Side-chain substitutions in a minibinder designed against a Phytophthora RxLR effector

The starting design is a helical minibinder of 70 residues, set against an RxLR effector protein from Phytophthora.

Target sequence: MIEHAAKYGSTEPLARSLKKELLLKWTSANESPAKALKVLKLDKEATGLASNPALAMLADYVNVWNLKKPNQKTNLMNTIMTSSNCDDAIVARALEAAKQAKASEDWALQLQGFQFDRWVELGYSPKKMPGAVFGTKPTAEEASIVKQYAAYYKSQKTVFDAIKSLS

Starting binder sequence: SIKDLVLEIYEILKNNGSYSPLFEEFARLVVEFVEIRKEAKKLGEDDPEVQKRRRRVRRKLEELKRKLQQ

Here is the predicted structure of the unmutated complex.
């Protein structure tokens, strides 16, 4: 409903009002981000995820949730992956592809960053990640994602070591 | 302080998942800051070149923080 109203341009003030009302409704009902994701129908769009205009709405609600429930904090990618049967490989390929369009580039980079962070938390070293996510023979596109993850992983270690040396 | 700014940006990056270009820029700036601290121990805190490099790193870290908080 809210995304449909925003589509028609001249209803922008109405769409903002409906967004605020929905956020307040979810907040007062203690609706989880997972339920909000399903209401926004984000649990069914793995390939179009980064270009979906409802992402901003869910991100705003995750921020509200994290402030009110600091012992149950989450993020966009955790909400998506725990609330749907999305395959890591399908999501990874969709996000990499979404970086090619300006409309989805910023969300694609942010979601890809959360996905890489999840892989670090799961213990996927650069050597383990290709098999764990893509299987034994990654495609050329998947190999590019592996290379980007390896660079990120090394940068994380560099920052960790440097910050430790500041103590 | 620059150290406090570094720690603040690191926390923002951990919470927001902003990885490739912004995190790599951050990593370069943190390494530069560590090198500046080593130079300051060798040359003195008031060395003009140490102070110039500190101002540059601080400015770049503040710009990075603004990009992360859009």
């Amino acid at each position: 409903m809210i995304e449909h109203a925003a589509k028609y341009g001249s209803t922008e003030p109405l769409a903002r009002s409906l967004k605020k009302e929905l956020l307040l409704k979810w907040t007062s009902a203690n609706e989880s981000p997972a339920k909000a994701l399903k209401v926004l129908k984000l649990d069914k769009e793995a390939t179009g995820l980064a270009s979906n205009p409802a992402l901003a709405m869910l991100a705003d609600y995750v921020n509200v949730w994290n402030l009110k429930k600091p012992n149950q904090k989450t993020n966009l990618m955790n909400t998506i992956m725990t609330s749907s049967n999305c395959d890591d490989a399908i999501v990874a390929r969709a996000l990499e592809a979404a970086k090619q369009a300006k409309a989805s580039e910023d969300w694609a980079l942010q979601l890809q960053g959360f996905q890489f962070d999840r892989w670090v938390e799961l213990g996927y070293s650069p050597k383990k990640m290709p098999g764990a996510v893509f299987g034994t023979k990654p495609t050329a596109e998947e190999a590019s994602i592996v290379k980007q993850y390896a660079a990120y992983y090394k940068s994380q270690k560099t920052v960790f070591d440097a910050i430790k040396s500041l103590s | 302080s620059i150290k406090d700014l570094v720690l603040e940006i690191y926390e923002i990056l951990k919470n927001n998942g902003s990885y490739s270009p912004l995190f790599e820029e951050f990593a370069r700036l943190v390494v530069e800051f560590v090198e500046i601290r080593k130079e300051a121990k060798k040359l003195g805190e008031d060395d003009p070149e140490v102070q110039k490099r500190r101002r540059r790193v601080r400015r770049k870290l503040e710009e990075l923080k603004r990009k992360l908080q859009q």

The binder's first two helices lie along the target's C-terminal helix. Binder Tyr10, Phe23 and Phe26 gather around target Val159, while Lys3, Phe33, Val34 and Arg37 surround target Leu166. From the connecting loop, binder Tyr19 reaches target Gln112, Gly113, Phe116 and Tyr152. All structures and binding outcomes here are computational estimates, and none has been measured. Each round alters the parent, the best design so far, and substituted residues are always the binder's.

1. Asparagine 15 to isoleucine accompanies valine 34 to tyrosine. Asn15 grazes target Phe114, and Val34 rests against target Ala162 and Leu166. Where these substitutions are made, predicted affinity falls steeply. Tyr34 only brushes target Ser165, Ile15 skims the region around target Lys73, and binder Tyr19 loses much of its packing. The ring may be too large for the valine's site, although either substitution could be responsible.

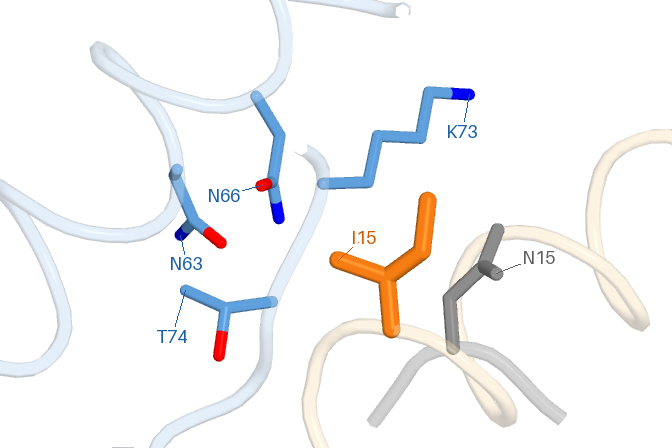
Asparagine 15 to isoleucine near target Asn66, Lys73 and Thr74, with the old side chain gray, the new one orange and target residues blue. Only one of the repeated predictions is pictured each time, with dashes for its possible hydrogen bonds; some don't hold up in repeat predictions, and the text doesn't count them.

2. Asparagine 16 to glutamine is paired with arginine 37 to glutamine. Asn16 lightly touches target Gln110 and Phe114, while Arg37 lies against target Leu166 and hydrogen-bonds to its backbone. In this variant, predicted recognition of the target is about equal to the parent's, and the parent is retained. Gln16 keeps the light contacts, but Gln37 merely grazes Leu166, suggesting that the arginine's bond is dispensable.

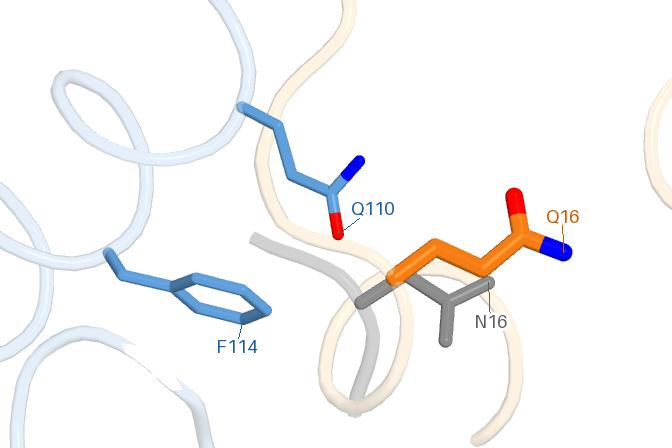
Asparagine 16 to glutamine beside target Gln110 and Phe114.

3. Glycine 17 to leucine and tyrosine 19 to glutamine alter the loop. Gly17 skirts target Gly113 and Phe114, and Tyr19, besides its packing, hydrogen-bonds to target Gln148. The pair leaves the modelled hold on the target looser. Gln19 makes no lasting contact, and Leu17 only brushes target Tyr152. A polar amide probably replaces the ring poorly on this partly aromatic patch.

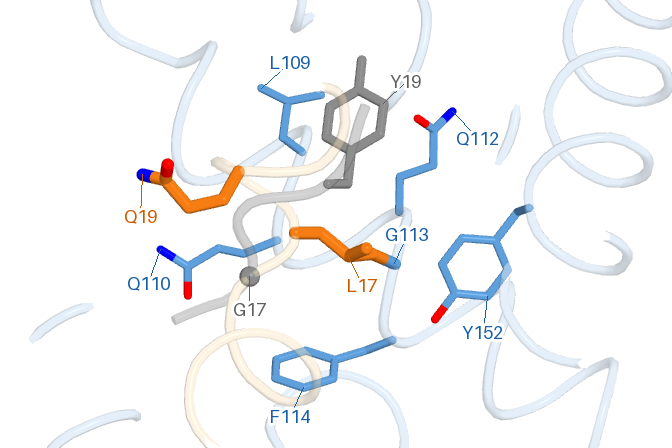
Glycine 17 to leucine and tyrosine 19 to glutamine near target Gln112, Gly113 and Tyr152, with the old binder laid onto the new pose.

4. Glycine 17 to isoleucine joins glutamate 24 to alanine and alanine 27 to asparagine. Gly17 lies near target Gly113, while Glu24 and Ala27 graze target Ser155 and Val159, respectively. Once these substitutions are made, the predicted interaction is severely undermined. No reliable placement emerges, so contacts cannot explain the result, though a branched residue may strain a loop built around glycine.

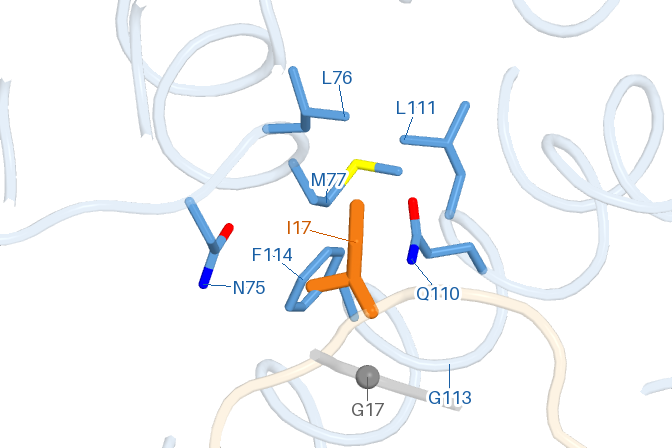
Glycine 17 to isoleucine near target Gln110, Gly113 and Phe114, with the variant laid onto the parent's pose.

5. Alanine 27 to glutamate, phenylalanine 33 to leucine and arginine 37 to glutamine alter the second helix. Ala27 scarcely reaches target Val159, while Phe33 and Arg37 meet target Leu166. The binder bearing all three is predicted to engage the target more tightly and becomes the parent. Glu27 hydrogen-bonds to target Ser155 and lies along Thr158 and Val159. Leu33 still meets Leu166, and Gln37 bonds to target Ser167 and the Ser165 backbone. Glu27's longer reach plausibly helps, since Gln37 brought no gain in round 2, but no substitution is isolated.

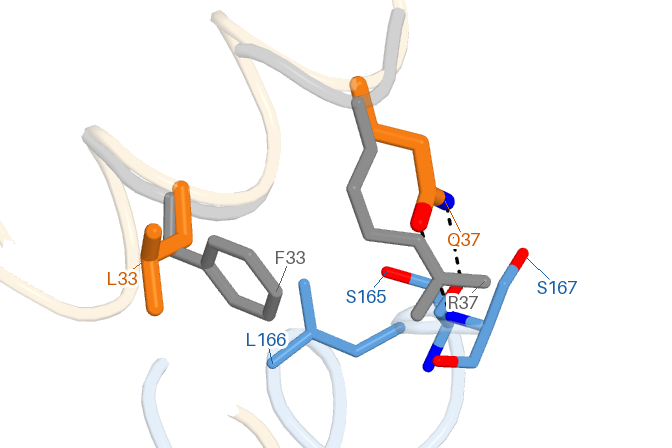
Arginine 37 to glutamine and phenylalanine 33 to leucine beside target Ser165, Leu166 and Ser167, with the old binder laid onto the new pose.

6. Phenylalanine 23 to methionine comes with valine 34 to phenylalanine and glutamine 37 to phenylalanine. Phe23 covers target Ser155, Gln156 and Val159, Val34 meets target Ala162 and Leu166, and Gln37 bonds to the target's tail. Where these substitutions are made, computed affinity drops sharply. The binder cannot be placed with confidence, leaving the cause uncertain, but the new rings might crowd Leu166.

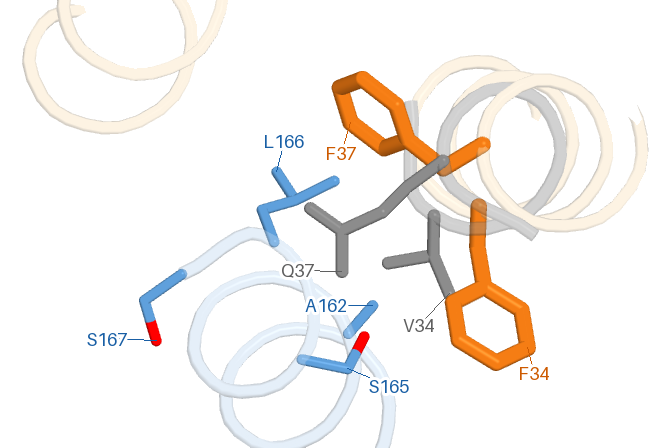
Valine 34 and glutamine 37 to phenylalanine near target Ala162, Leu166 and Ser167.

7. Tyrosine 19 to isoleucine is paired with leucine 22 to aspartate. Tyr19 now touches target Leu109, Gln112 and Tyr152 and bonds to Gln148, whereas Leu22 has no stable target contact. In this variant, predicted recognition is improved, and both substitutions are carried forward. Ile19 gives up the hydrogen bond but settles against target Gln112, Gly113, Phe116 and Tyr152. A compact hydrophobic group may suit this patch, although Asp22, still clear of the target, could contribute indirectly.

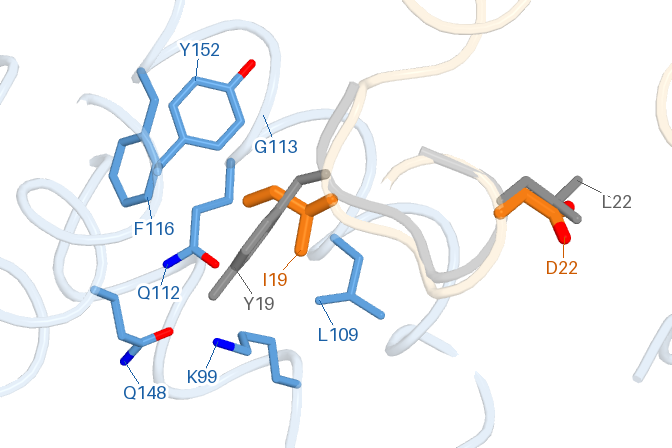
Tyrosine 19 to isoleucine and leucine 22 to aspartate, with target Gln112, Gly113, Phe116 and Tyr152.

8. Phenylalanine 23 to glutamine accompanies glutamine 37 to arginine. Phe23 rests on target Gln156 and Val159, and Gln37 bonds to target Ser165 and Ser167. The pair leaves the predicted hold much looser. Arg37 still bonds to the target backbone, but Gln23 only skims the ring's former site and binder Lys3 releases target Leu166. Lost hydrophobic cover over Val159 is a likely contributor.

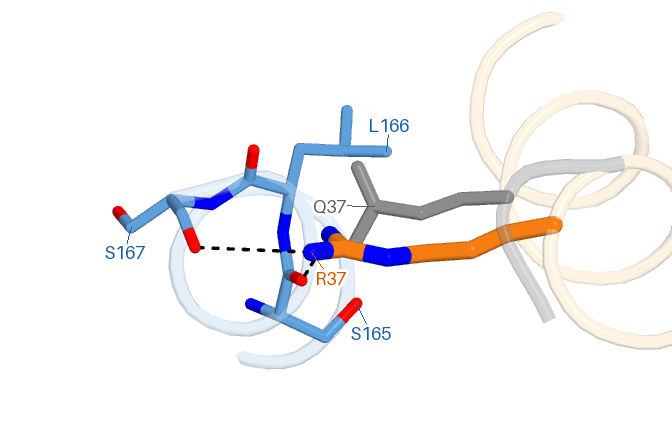
Glutamine 37 to arginine beside target Ser165, Leu166 and Ser167.

9. Phenylalanine 23 to arginine joins valine 30 to isoleucine. Phe23 lies over target Gln156 and Val159, and Val30 meets target Ala162. Once both are made, the modelled interaction is greatly weakened. Ile30 adds contact with Val159, while Arg23 keeps only a hydrogen bond to Gln156. Binder Lys14 also loses its links to target Asp117 and Gln156, perhaps disturbed by the new positive charge.

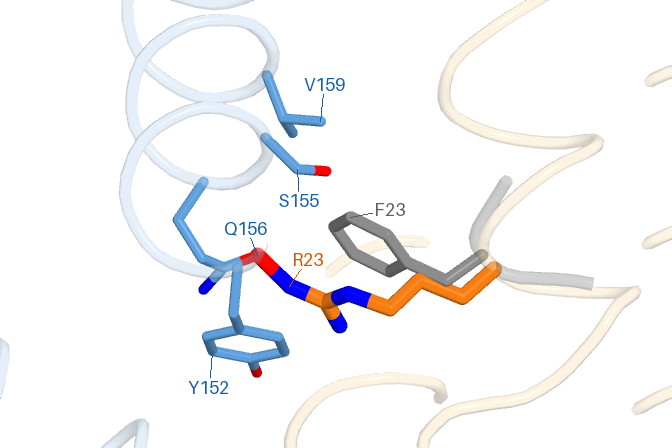
Phenylalanine 23 to arginine among target Tyr152, Ser155, Gln156 and Val159.

10. Phenylalanine 26 to tryptophan is paired with valine 34 to leucine. Phe26 contacts target Val159 and Ile163, and Val34 contacts target Ala162 and Leu166. The binder bearing both is expected to engage the target far less tightly. The larger residues keep those contacts, but binder Phe23 leaves Val159 and binder Glu27 stops packing against target Ser155 and Thr158. Extra bulk may prop the second helix away.

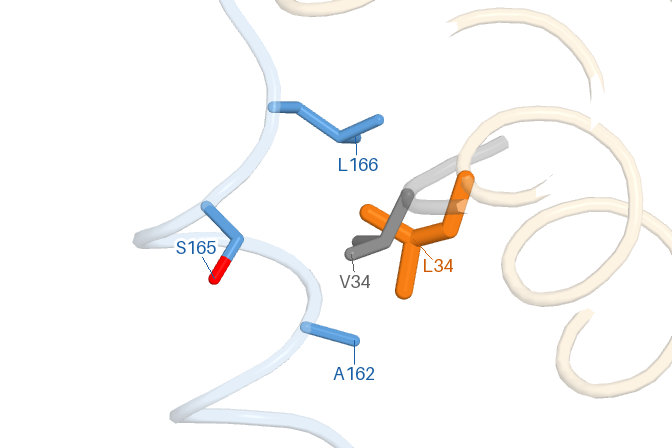
Valine 34 to leucine beside target Ala162, Ser165 and Leu166.

11. Lysine 3 to aspartate, asparagine 15 to arginine and isoleucine 19 to leucine come together. Lys3 bonds to the backbone of target Ile163 and Leu166, Asn15 grazes target Phe114, and Ile19 occupies the patch at target Phe116. Where these substitutions are made, predicted affinity declines. Leu19 keeps the isoleucine's contacts and Arg15 touches only lightly, but Asp3 and binder Gln37 lose their backbone bonds. Aspartate, unable to donate hydrogen bonds to the carbonyls at the helix end, is the likeliest cause.

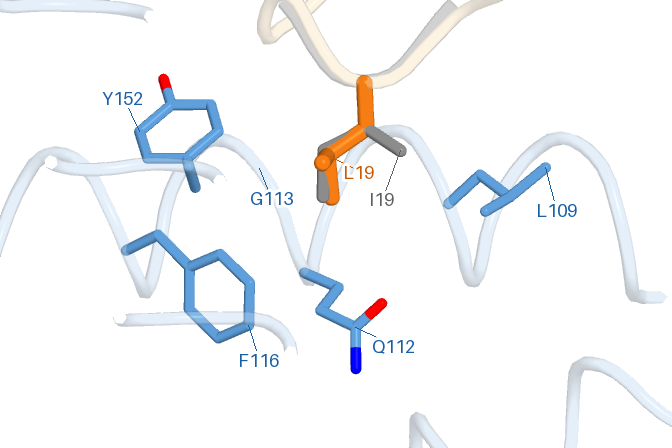
Isoleucine 19 to leucine among target Gln112, Gly113, Phe116 and Tyr152.

12. Glutamate 11 to arginine accompanies phenylalanine 23 to glutamine. Glu11 forms a salt bridge with target Lys73, and Phe23 covers target Gln156 and Val159. In this variant, computed recognition is poorer than the parent's. Arg11 finds no partner, and Gln23 only brushes target Tyr152 and Gln156. As in round 8, the amide seems unable to replace the ring's packing.

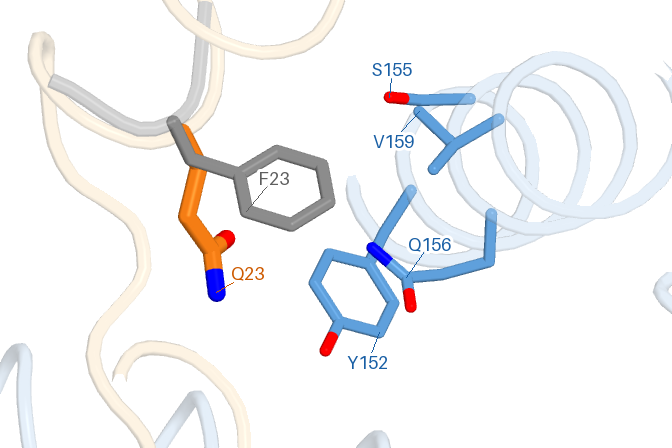
Phenylalanine 23 to glutamine near target Tyr152, Gln156 and Val159.

13. Lysine 14 to serine joins phenylalanine 23 to leucine. Lys14 forms a salt bridge with target Asp117 and hydrogen-bonds to target Tyr152 and Gln156, next to Phe23's site on Gln156 and Val159. The pair leaves the modelled hold far looser. Ser14 hardly reaches Asp117, and Leu23 rests on Tyr152 instead of Val159. Hydrophobicity alone may not suffice at position 23, though the lost lysine could also explain the fall.

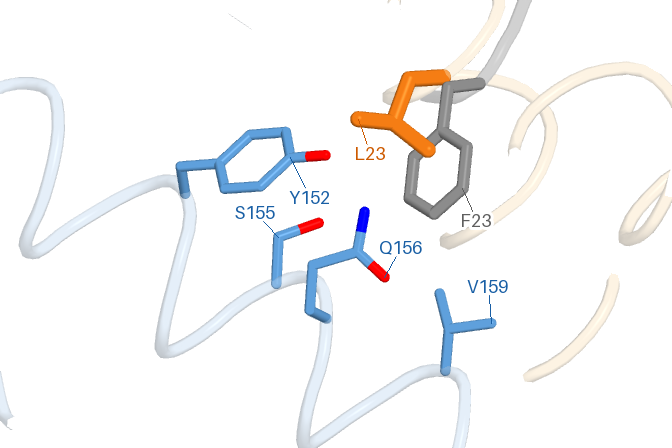
Phenylalanine 23 to leucine near target Tyr152, Gln156 and Val159.

14. Isoleucine 19 to alanine comes with phenylalanine 23 to histidine and glutamine 70 to glutamate. Ile19 sits at target Phe116 and Phe23 at target Val159, while Gln70 is clear of the target. Once these substitutions are made, the predicted interaction is badly undermined. Neither Ala19 nor Glu70 holds a contact, and His23 just grazes target Gln156. Alanine is probably too short, and histidine too polar, to preserve the packing.

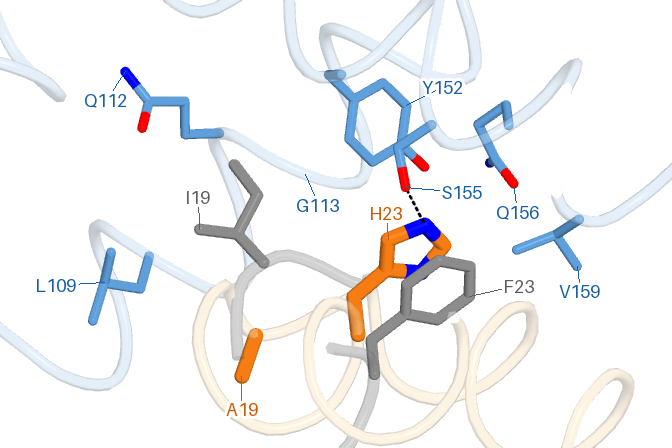
Isoleucine 19 to alanine and phenylalanine 23 to histidine near target Gln112, Tyr152, Gln156 and Val159.

15. Lysine 14 to glutamate is paired with glycine 17 to phenylalanine. Lys14 links target Asp117, Tyr152 and Gln156, and Gly17 skirts target Gln110 and Phe114. The binder bearing both is predicted to engage the target much less tightly. The pose shifts, neither new residue holds a contact, and binder Asn16 loses its backbone bond to Gln110. Repulsion from Asp117 and bulk in the loop are both plausible causes.

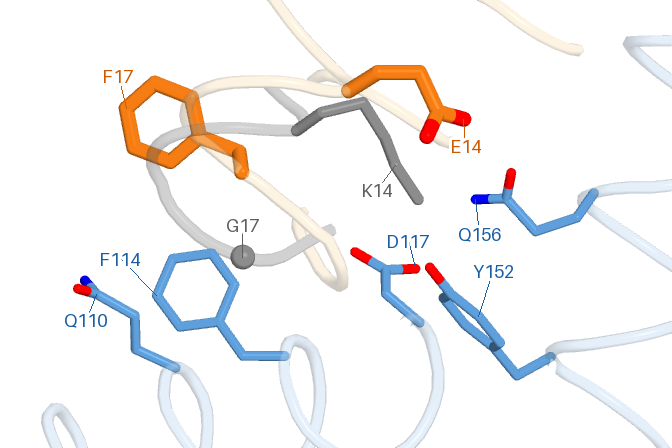
Lysine 14 to glutamate and glycine 17 to phenylalanine near target Gln110, Phe114 and Asp117.

16. Glutamine 37 to lysine accompanies glutamine 70 to leucine. Gln37 bonds to target Ser165 and Ser167, whereas Gln70 has no lasting partner. Where these substitutions are made, predicted affinity is roughly preserved, and the parent stands. Lys37 retains a bond to the Ser165 backbone and Leu70 stays free, although binder Lys3 releases target Leu166. The tail apparently accepts more than one arrangement of hydrogen-bond donors.

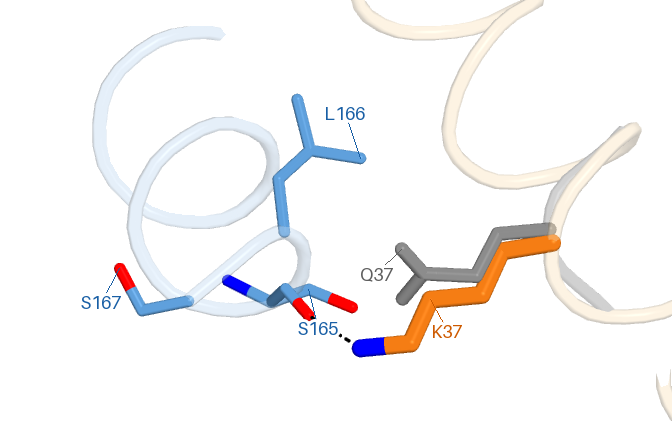
Glutamine 37 to lysine beside target Ser165, Leu166 and Ser167.

17. Asparagine 16 to glutamine joins isoleucine 19 to tyrosine and glutamine 37 to glutamate. Asn16 bonds through its backbone to target Gln110, Ile19 meets target Phe116, and Gln37 binds the tail. In this variant, modelled recognition is poorer than the parent's. Gln16 and Tyr19 keep those contacts, and Tyr19 regains target Gln148, but Glu37 only grazes target Leu166. Losing the donor at position 37 may matter, as may reversing part of round 7.

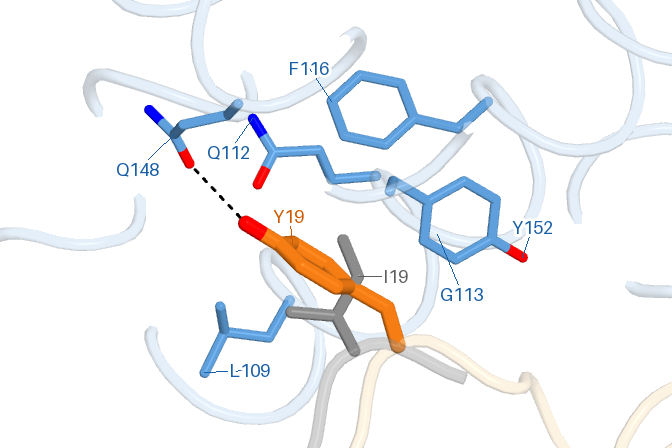
Isoleucine 19 to tyrosine among target Gln112, Phe116, Gln148 and Tyr152.

18. Glutamate 11 to leucine is paired with lysine 67 to asparagine. Glu11 bridges to target Lys73, while Lys67, on the third helix, makes no regular target contact. The pair leaves the predicted hold essentially as it was, and neither substitution is kept. Both new residues stay clear of the target, so the salt bridge appears expendable, which points to Gln23 as the likelier liability in round 12.

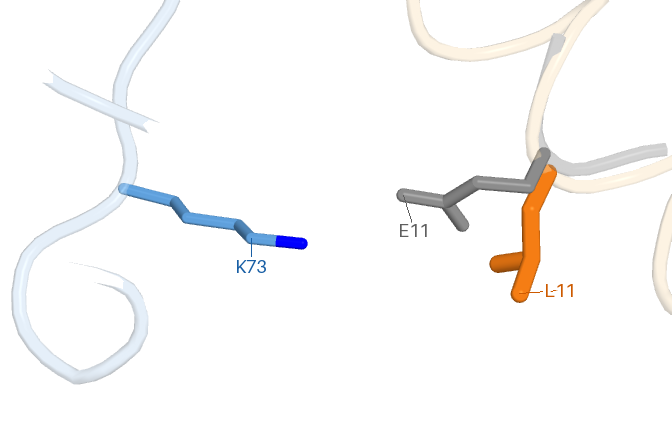
Glutamate 11 to leucine near target Lys73.

The best design is that of round 7, carrying Ile19, Asp22, Glu27, Leu33 and Gln37. It is predicted to bind far better than the starting design, with a confidently modelled interface.

Final binder sequence: SIKDLVLEIYEILKNNGSISPDFEEFERLVVELVEIQKEAKKLGEDDPEVQKRRRRVRRKLEELKRKLQQ

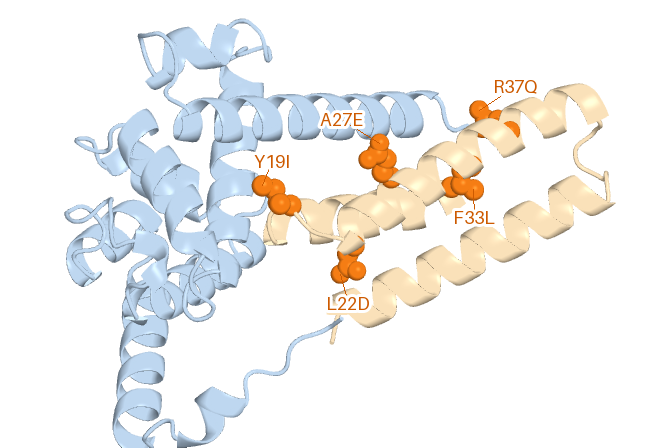
The final complex, with the target pale blue, the binder pale orange and side chains that differ from the start as orange spheres.

The predictions favor a closely fitted hydrophobic face over target Val159, Ala162, Ile163 and Leu166, supplied by binder Val6, Tyr10, Phe23, Phe26, Val30, Leu33 and Val34. They also favor a hydrophobic residue such as isoleucine at binder position 19, against target Phe116 and Tyr152. Around this face, the preferred polar contacts are binder Lys14 with target Asp117, binder Glu27 with target Ser155, and donors at binder positions 3 and 37 for the target's tail. Binder Glu11 seems optional.

The changes to avoid are replacing Phe23, enlarging Gly17 or Val34, putting a tiny or polar residue at position 19, and placing acids at positions 3, 14 or 37. Because the substitutions always came in groups, these preferences remain inferences, firmest where the same pattern recurs.